Reading a nanobody's interface with a globin

A histidine on one of the target's helices stands out among the leucines and aromatic rings of the site considered here. The target is a globin domain-containing protein from Symmachiella, and the binder is a 114-residue nanobody. Every structure and outcome below is computed, not measured.

Target sequence: MTNKDDITREDLEHVRLSFQRCKTHAEFSDIFYDHLAQQSSEIGPMFAATDMVKQNELLRVGIESLIDFSAGDADVEVEIRRLGVLHDRKHHAIQPALYPLWVNALVATIGETDSEVTPEITAAWQRVVAPGIALIGSYY

Starting nanobody: QVQLQESGGGLVQAGGSLRLSCAASGSEFGYDDMGWYRQAPGKQREFVAISTGDRTEYAGSVKGRFTISRDNAKNTVYLQMNSLEPEDTAVYYCNVADFFWSYWGQGTQVTVSA

This is the structural model for those sequences.
């Protein structure tokens, strides 16, 4: 079980540099949503359009927030907790089983868009995004 | 889970007005980003308007003609469409989104005749 106290500075550095490389890909978001839709037949309809300027911005901010949460940013922690409440059973009712599928899509996208990806970088991504996602899911 | 249902679409002559509604069930909107998108035949879905907390934003093609509003007590978001043009013809979709997930209604058809 990974919590943010277990995240090393090296993990954060690897992930931040990796994301900088990924963001140079104009197709990053398209690739991500294609992978996400492949994870489950329930997910595809959630993302019906491929040219969603606002949704792509939310994706980028969401990824950055998961990184910053693991870096200990207190303002980001408040936002992550708000998302936890929003996703709980009495609001959006996001089944916790969906978050691993979201992570699978992210990892697959990193593998396609990071020209310097390695198994070490992939593992760092999985460790870095896990604490925020676990906090969100804990509200369910 | 959130389920969104649009209504208020229809056929209208150019220069006319329509008011679209999008009601949520099974959840409260709270301060979610709520918005309207549209998709014309053969085109990708495009942004129309969004309400984020106490801010609103509009696509340039509809600014000044369309107004988004929300009634949190009724879990409903509205799109008032004035001075409609044939180019506004599309299926209009309600959307609620956050960093991870996006929720869409089934859409309501708006047809603007010349």
């Amino acid at each position: 079980m990974t919590n943010k106290d277990d995240i090393t500075r090296e993990d954060l550095e690897h992930v931040r540099l990796s994301f900088q490389r990924c963001k140079t890909h104009a197709e990053f978001s398209d690739i991500f949503y294609d992978h996400l839709a492949q994870q489950s037949s329930e997910i595809g309809p959630m993302f019906a359009a491929t040219d969603m300027v606002k949704q792509n911005e939310l994706l980028r901010v969401g990824i950055e927030s998961l990184i910053d949460f693991s870096a200990g940013d207190a303002d980001v922690e408040v936002e992550i907790r708000r998302l936890g409440v929003l996703h709980d059973r009495k609001h959006h009712a996001i089944q916790p089983a969906l978050y691993p599928l979201w992570v699978n899509a992210l990892v697959a996208t990193i593998g396609e868009t990071d020209s310097e990806v390695t198994p070490e970088i992939t593992a760092a991504w999985q460790r870095v995004v896990a604490p925020g996602i676990a906090l969100i899911g804990s509200y369910y | 889970q959130v389920q969104l249902q649009e209504s208020g679409g229809g056929l209208v002559q150019a220069g006319g007005s329509l008011r679209l509604s999008c009601a949520a069930s099974g959840s409260e909107f709270g301060y979610d980003d709520m918005g309207w998108y549209r998709q014309a035949p053969g085109k990708q879905r495009e942004f129309v308007a969004i309400s984020t907390g106490d801010r609103t934003e509009y696509a340039g093609s509809v600014k000044g003609r369309f107004t988004i509003s929300r009634d949190n007590a009724k879990n409903t978001v509205y799109l008032q469409m004035n001075s409609l043009e044939p180019e506004d013809t599309a299926v209009y979709y309600c959307n609620v989104a956050d960093f991870f997930w996006s929720y869409w209604g089934q859409g309501t058809q708006v047809t603007v005749s010349a």

That histidine is the target's His87, and the binder's CDR3 loop lies against it. Numbering runs sequentially along each chain, not by an antibody scheme. Each trial alters the parent, the best design so far.

Trial 1 is F100Y+W101T. In CDR3, Phe100 rests against the target's Leu66, Leu83, His87, Trp102 and Ile136, and Trp101 against its Ile43, Met46, Phe47, Ile94, Leu98, Tyr99 and Trp102. True or false: the variant no longer binds as well as the parent?

Result: True, it is predicted to bind less well, and no reliable pose emerges. An added hydroxyl and a lost indole could each disturb hydrophobic packing.

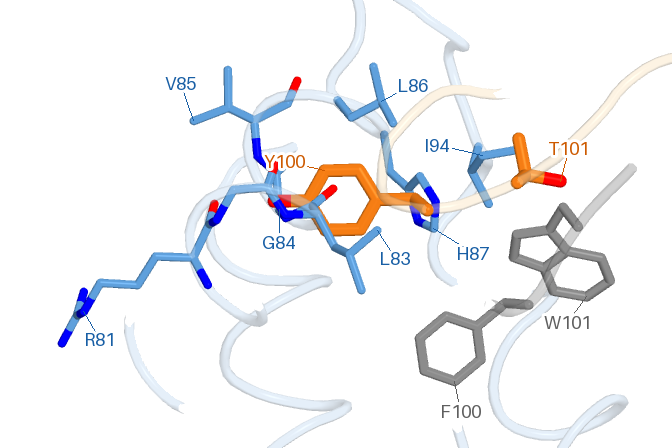
F100Y+W101T overlaid on the parent's pose near target Leu83, His87 and Ile94, with old side chains gray, new ones orange and target residues blue. Throughout, dashed lines are the polar contacts of just the one model drawn; only those that persist from model to model count as bonds in the text.

Trial 2, A97I+W101D, replaces the same tryptophan along with CDR3's Ala97, which grazes target Gln55 and Leu58. How does its affinity compare with the parent's?

Result: Its predicted affinity falls short, and its placement is uncertain. A carboxylate among nonpolar residues is a likely cause, though Ile97 may contribute.

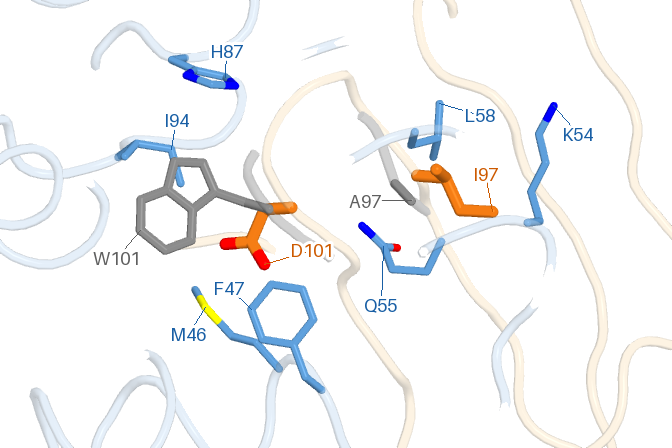
A97I+W101D overlaid on the parent's pose near target Met46, Phe47, Gln55 and Leu58.

Trial 3, R55S, changes a CDR2 arginine that has no lasting target contact. True or false: this weakens binding?

Result: False, predicted binding strengthens, and R55S is kept. Ser55 makes no steady contact either. Elsewhere, binder Asp32 trades a hydrogen bond to target His92 for a salt bridge with target Arg82, and binder Tyr103 gains a hydrogen bond to target His87. Any effect seems indirect.

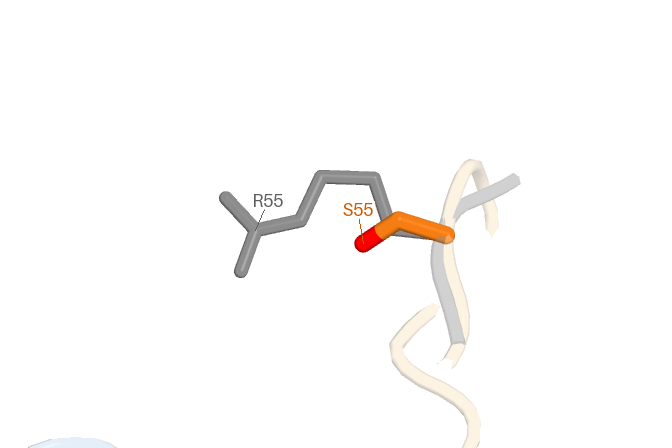
R55S, with the old binder overlaid on the new pose and no target residue near enough to draw.

Trial 4 is F100G+S102A. Phe100's hydrophobic pocket now includes target Tyr99 and Ile133, while CDR3's Ser102 hydrogen-bonds to the target's Met46 backbone and touches its Phe47. Does binding fall below the parent's?

Result: Yes, it is predicted to be far weaker, with no dependable pose. Glycine presumably leaves the pocket empty and alanine lacks serine's hydroxyl, but their effects cannot be separated.

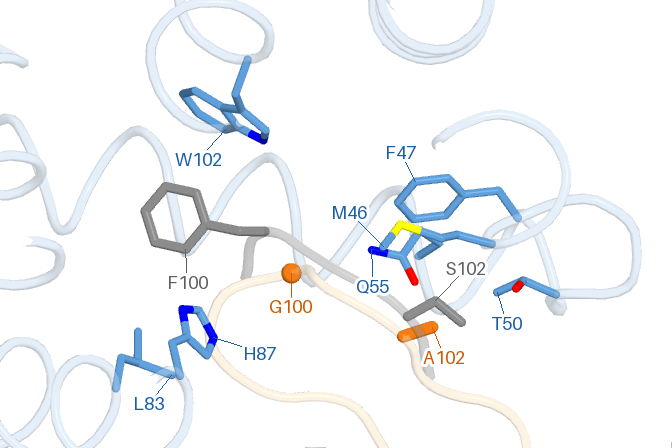
F100G+S102A overlaid on the parent's pose near target Met46, Phe47, Leu83 and Trp102.

Trial 5, F100D, changes only that pocket phenylalanine. Where does its affinity stand against the parent's?

Result: It falls far short in the prediction, and no clear pose forms. Aspartate probably fills too little space and pays heavily to bury its charge.

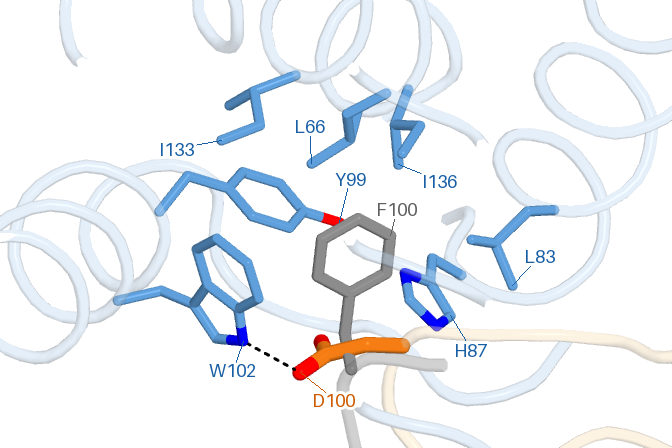
F100D among target Leu66, Leu83, His87, Trp102 and Ile136.

Trial 6, Y31M+F100Y, pairs the pocket position with CDR1's Tyr31, which only brushes target Glu79 and Arg82. True or false: this makes a weaker binder?

Result: True, much weaker as modelled, with no trustworthy pose. The pocket may reject even an added hydroxyl, although F100Y is not tested alone.

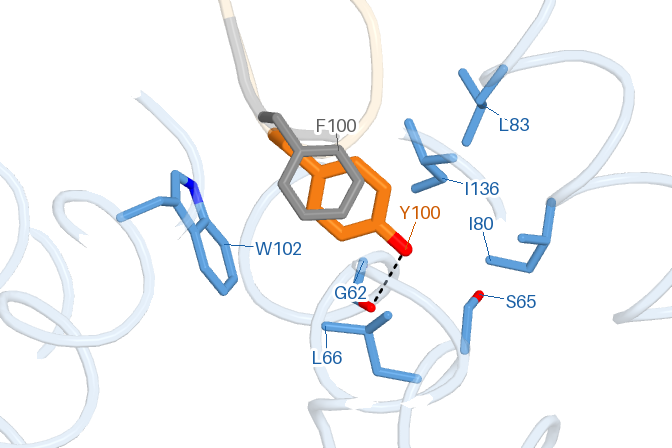
F100Y among target Gly62, Ser65, Leu66 and Leu83.

Trial 7 is D32A+S102N. CDR1's Asp32 pairs with target Arg82 while lying near the like charge of target Glu79, and binder Ser102 holds the target's Met46 backbone. Does the variant bind less well than the parent?

Result: Yes, computed binding is weaker. Asn102 keeps serine's contacts and adds a hydrogen bond to target Gln55, but Ala32 has no stable partner. The lost salt bridge may outweigh the new bond.

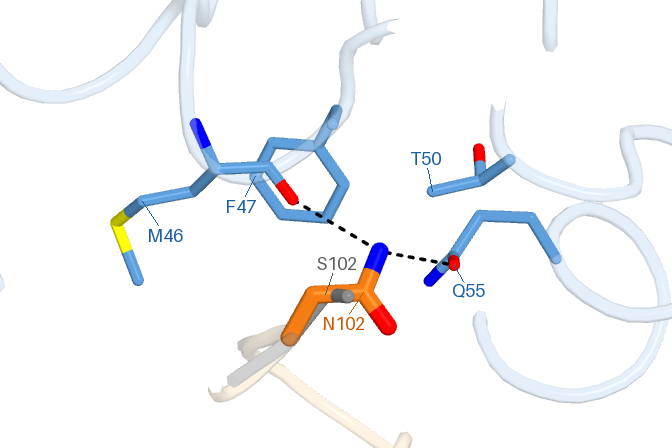
S102N beside target Met46, Phe47, Thr50 and Gln55.

Trial 8, D32E, lengthens the acidic side chain that pairs with target Arg82. How does it compare with the parent?

Result: It is predicted to outperform the parent, and D32E is kept. Glu32 retains the salt bridge, stays near target Glu79 and now reaches target Leu86. That extra packing plausibly explains the gain.

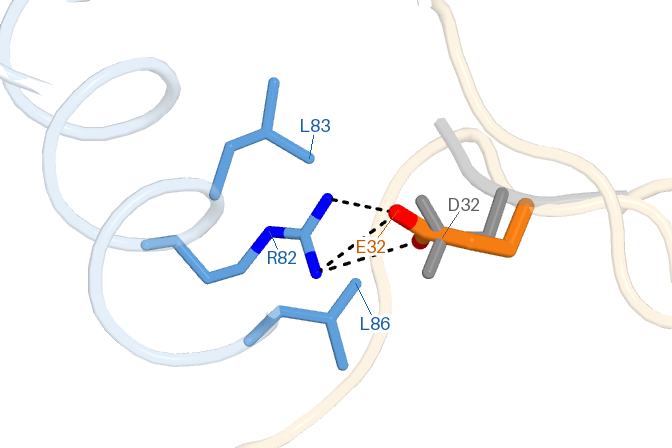
D32E beside target Arg82, Leu83 and Leu86.

Trial 9, D33M, replaces a CDR1 aspartate lying against target Leu58. True or false: binding weakens?

Result: False, predicted binding barely shifts, and the parent stays. Met33 touches target Lys54 as well as Leu58, but binder Thr52 loses its own contact with that lysine, so the changes may cancel.

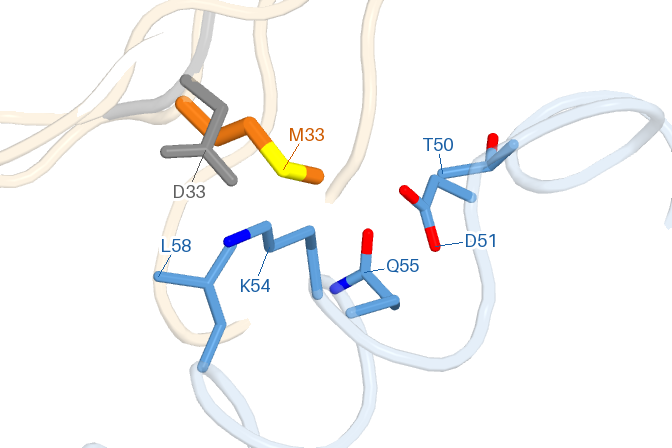
D33M beside target Lys54, Gln55 and Leu58.

Trial 10 is E32N+A97K. Glu32 contacts target Arg82 and Leu86, while Ala97 scarcely reaches target Gln55 and Leu58. Does the variant lose ground to the parent?

Result: No, it is predicted to bind better, and both substitutions carry forward. Asn32 gives up the salt bridge and meets target Leu58, while Lys97 lies along target Thr50, Gln55 and Leu58. Binder Val2 also gains a backbone hydrogen bond with target His91. Lysine's long chain may fill spare room, and asparagine may relieve repulsion from target Glu79, but neither can take sole credit.

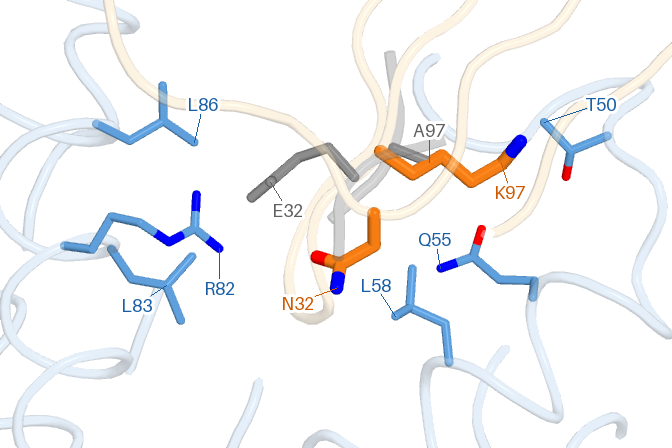
E32N+A97K near target Thr50, Gln55, Leu58 and Arg82.

Trial 11, K97F, puts a ring where the lysine meets target Thr50, Gln55 and Leu58. How does its affinity measure up?

Result: It is computed to fall far below the parent's, without a convincing pose. This partly polar spot accommodates alanine or flexible lysine, so a rigid ring may be too bulky.

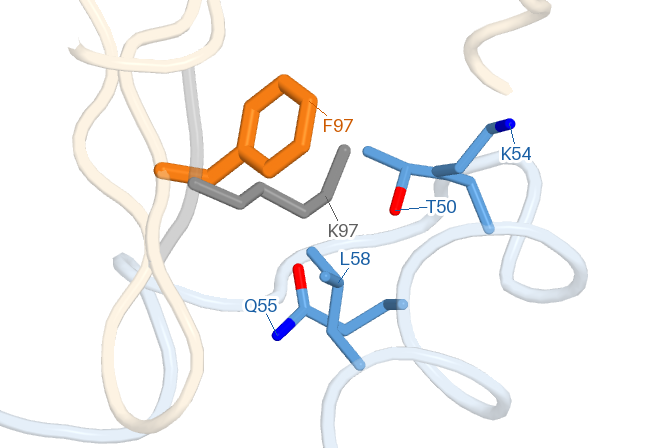
K97F beside target Thr50, Lys54, Gln55 and Leu58.

Trial 12 is F29L+F99L. CDR1's Phe29 touches target Arg82 and Val85, and CDR3's Phe99 touches target Leu58, Gly62, Ser65 and Leu83. True or false: the pair weakens binding?

Result: False, modelled binding is stronger, and both are kept. Leu29 settles against target Val85 and Leu86, and Leu99 against target Val61, Gly62 and Leu83. Smaller hydrophobic groups may fit these helix surfaces better, though either substitution could be responsible.

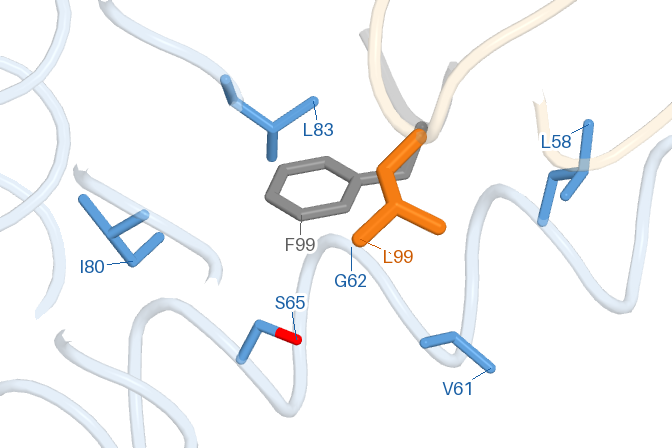
F99L among target Leu58, Val61, Gly62 and Leu83.

Trial 13, Y103G, replaces a CDR3 tyrosine that hydrogen-bonds to the target's His87 and leans on its His92 and Ile94. Does binding drop below the parent's?

Result: Yes, predicted binding drops sharply, and the pose is uncertain. Losing both ring and hydroxyl probably matters, and glycine may also loosen the loop.

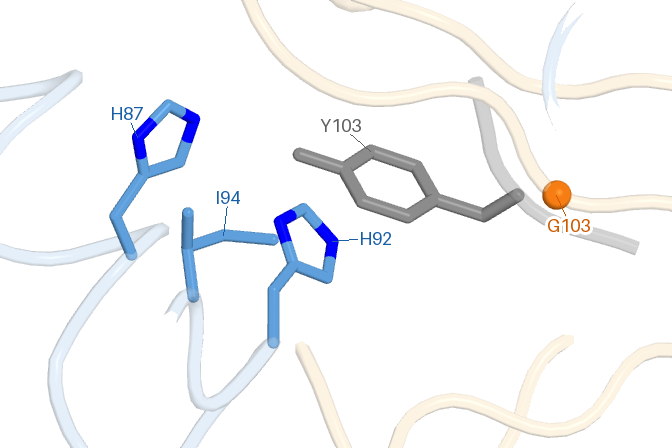
Y103G beside target His87, His92 and Ile94.

Trial 14, W101G, changes the tryptophan seated among target Met46, Phe47, His87, Ile94 and their neighbors. How does this variant compare with the parent?

Result: Its expected affinity falls far short, with no credible pose. Removing the indole likely empties a large hydrophobic cavity, which also fits the threonine and aspartate variants.

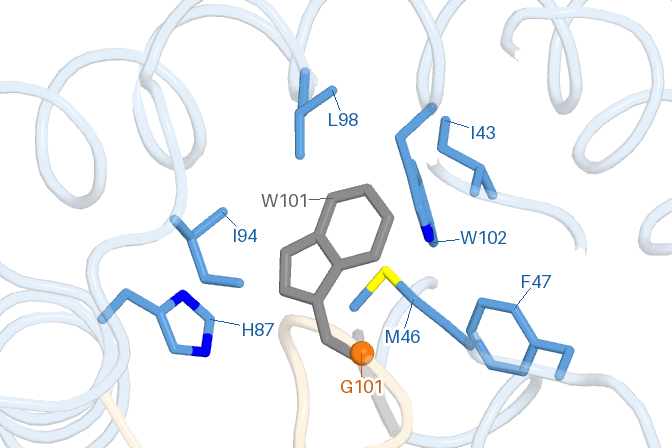
W101G overlaid on the parent's pose among target Ile43, Met46, Phe47, Ile94 and Trp102.

Trial 15, Y103A, puts a methyl side chain where tyrosine meets target His87, His92 and Ile94. True or false: the binder becomes weaker?

Result: True, it is predicted to be far weaker. Ala103 holds no steady contact, and although binder Ser27 picks up target His91 and His92, binder Val2 lets go of His91. Since alanine also fares badly, the missing tyrosine contacts seem a better explanation than glycine's flexibility.

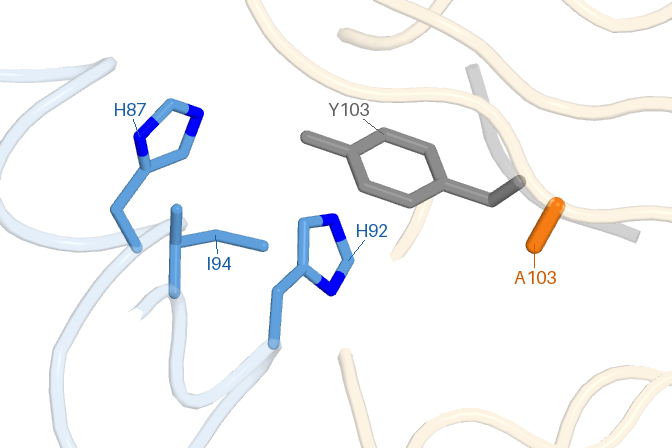
Y103A beside target His87, His92 and Ile94.

The best design is that of trial 12, carrying F29L+D32N+R55S+A97K+F99L relative to the start. It is predicted to bind far better than the starting nanobody, with a confidently modelled interface.

Final sequence: QVQLQESGGGLVQAGGSLRLSCAASGSELGYNDMGWYRQAPGKQREFVAISTGDSTEYAGSVKGRFTISRDNAKNTVYLQMNSLEPEDTAVYYCNVKDLFWSYWGQGTQVTVSA

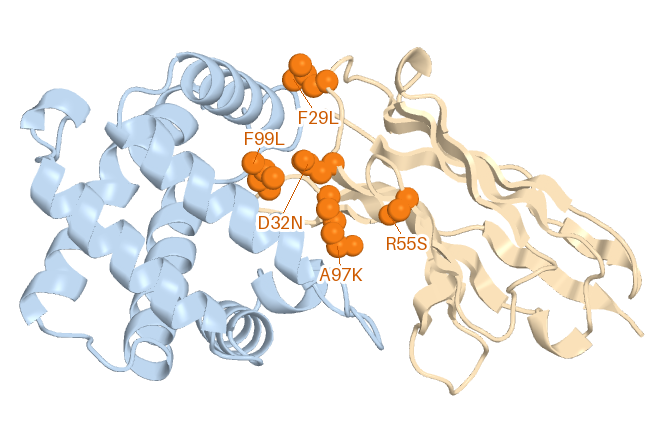
The final complex, with the target pale blue, the binder pale orange and side chains that differ from the start as orange spheres.

The predictions favor a binder anchored by three CDR3 aromatics: Phe100 against target Leu66, Leu83 and Ile136, Trp101 against target Met46, Phe47 and Ile94, and Tyr103 hydrogen-bonded to target His87. Binder Asp98 also bonds to that histidine, and binder Ser102 and Trp104 to the target's Met46 backbone, though no trial isolates their roles.

Around this core, the predictions favor leucines at binder positions 29 and 99 and asparagine at 32 with lysine at 97, each supported only as a pair, along with serine at 55. They argue against shrinking the three aromatics, placing charged or polar groups at 100 or 101, and putting a bulky ring at 97.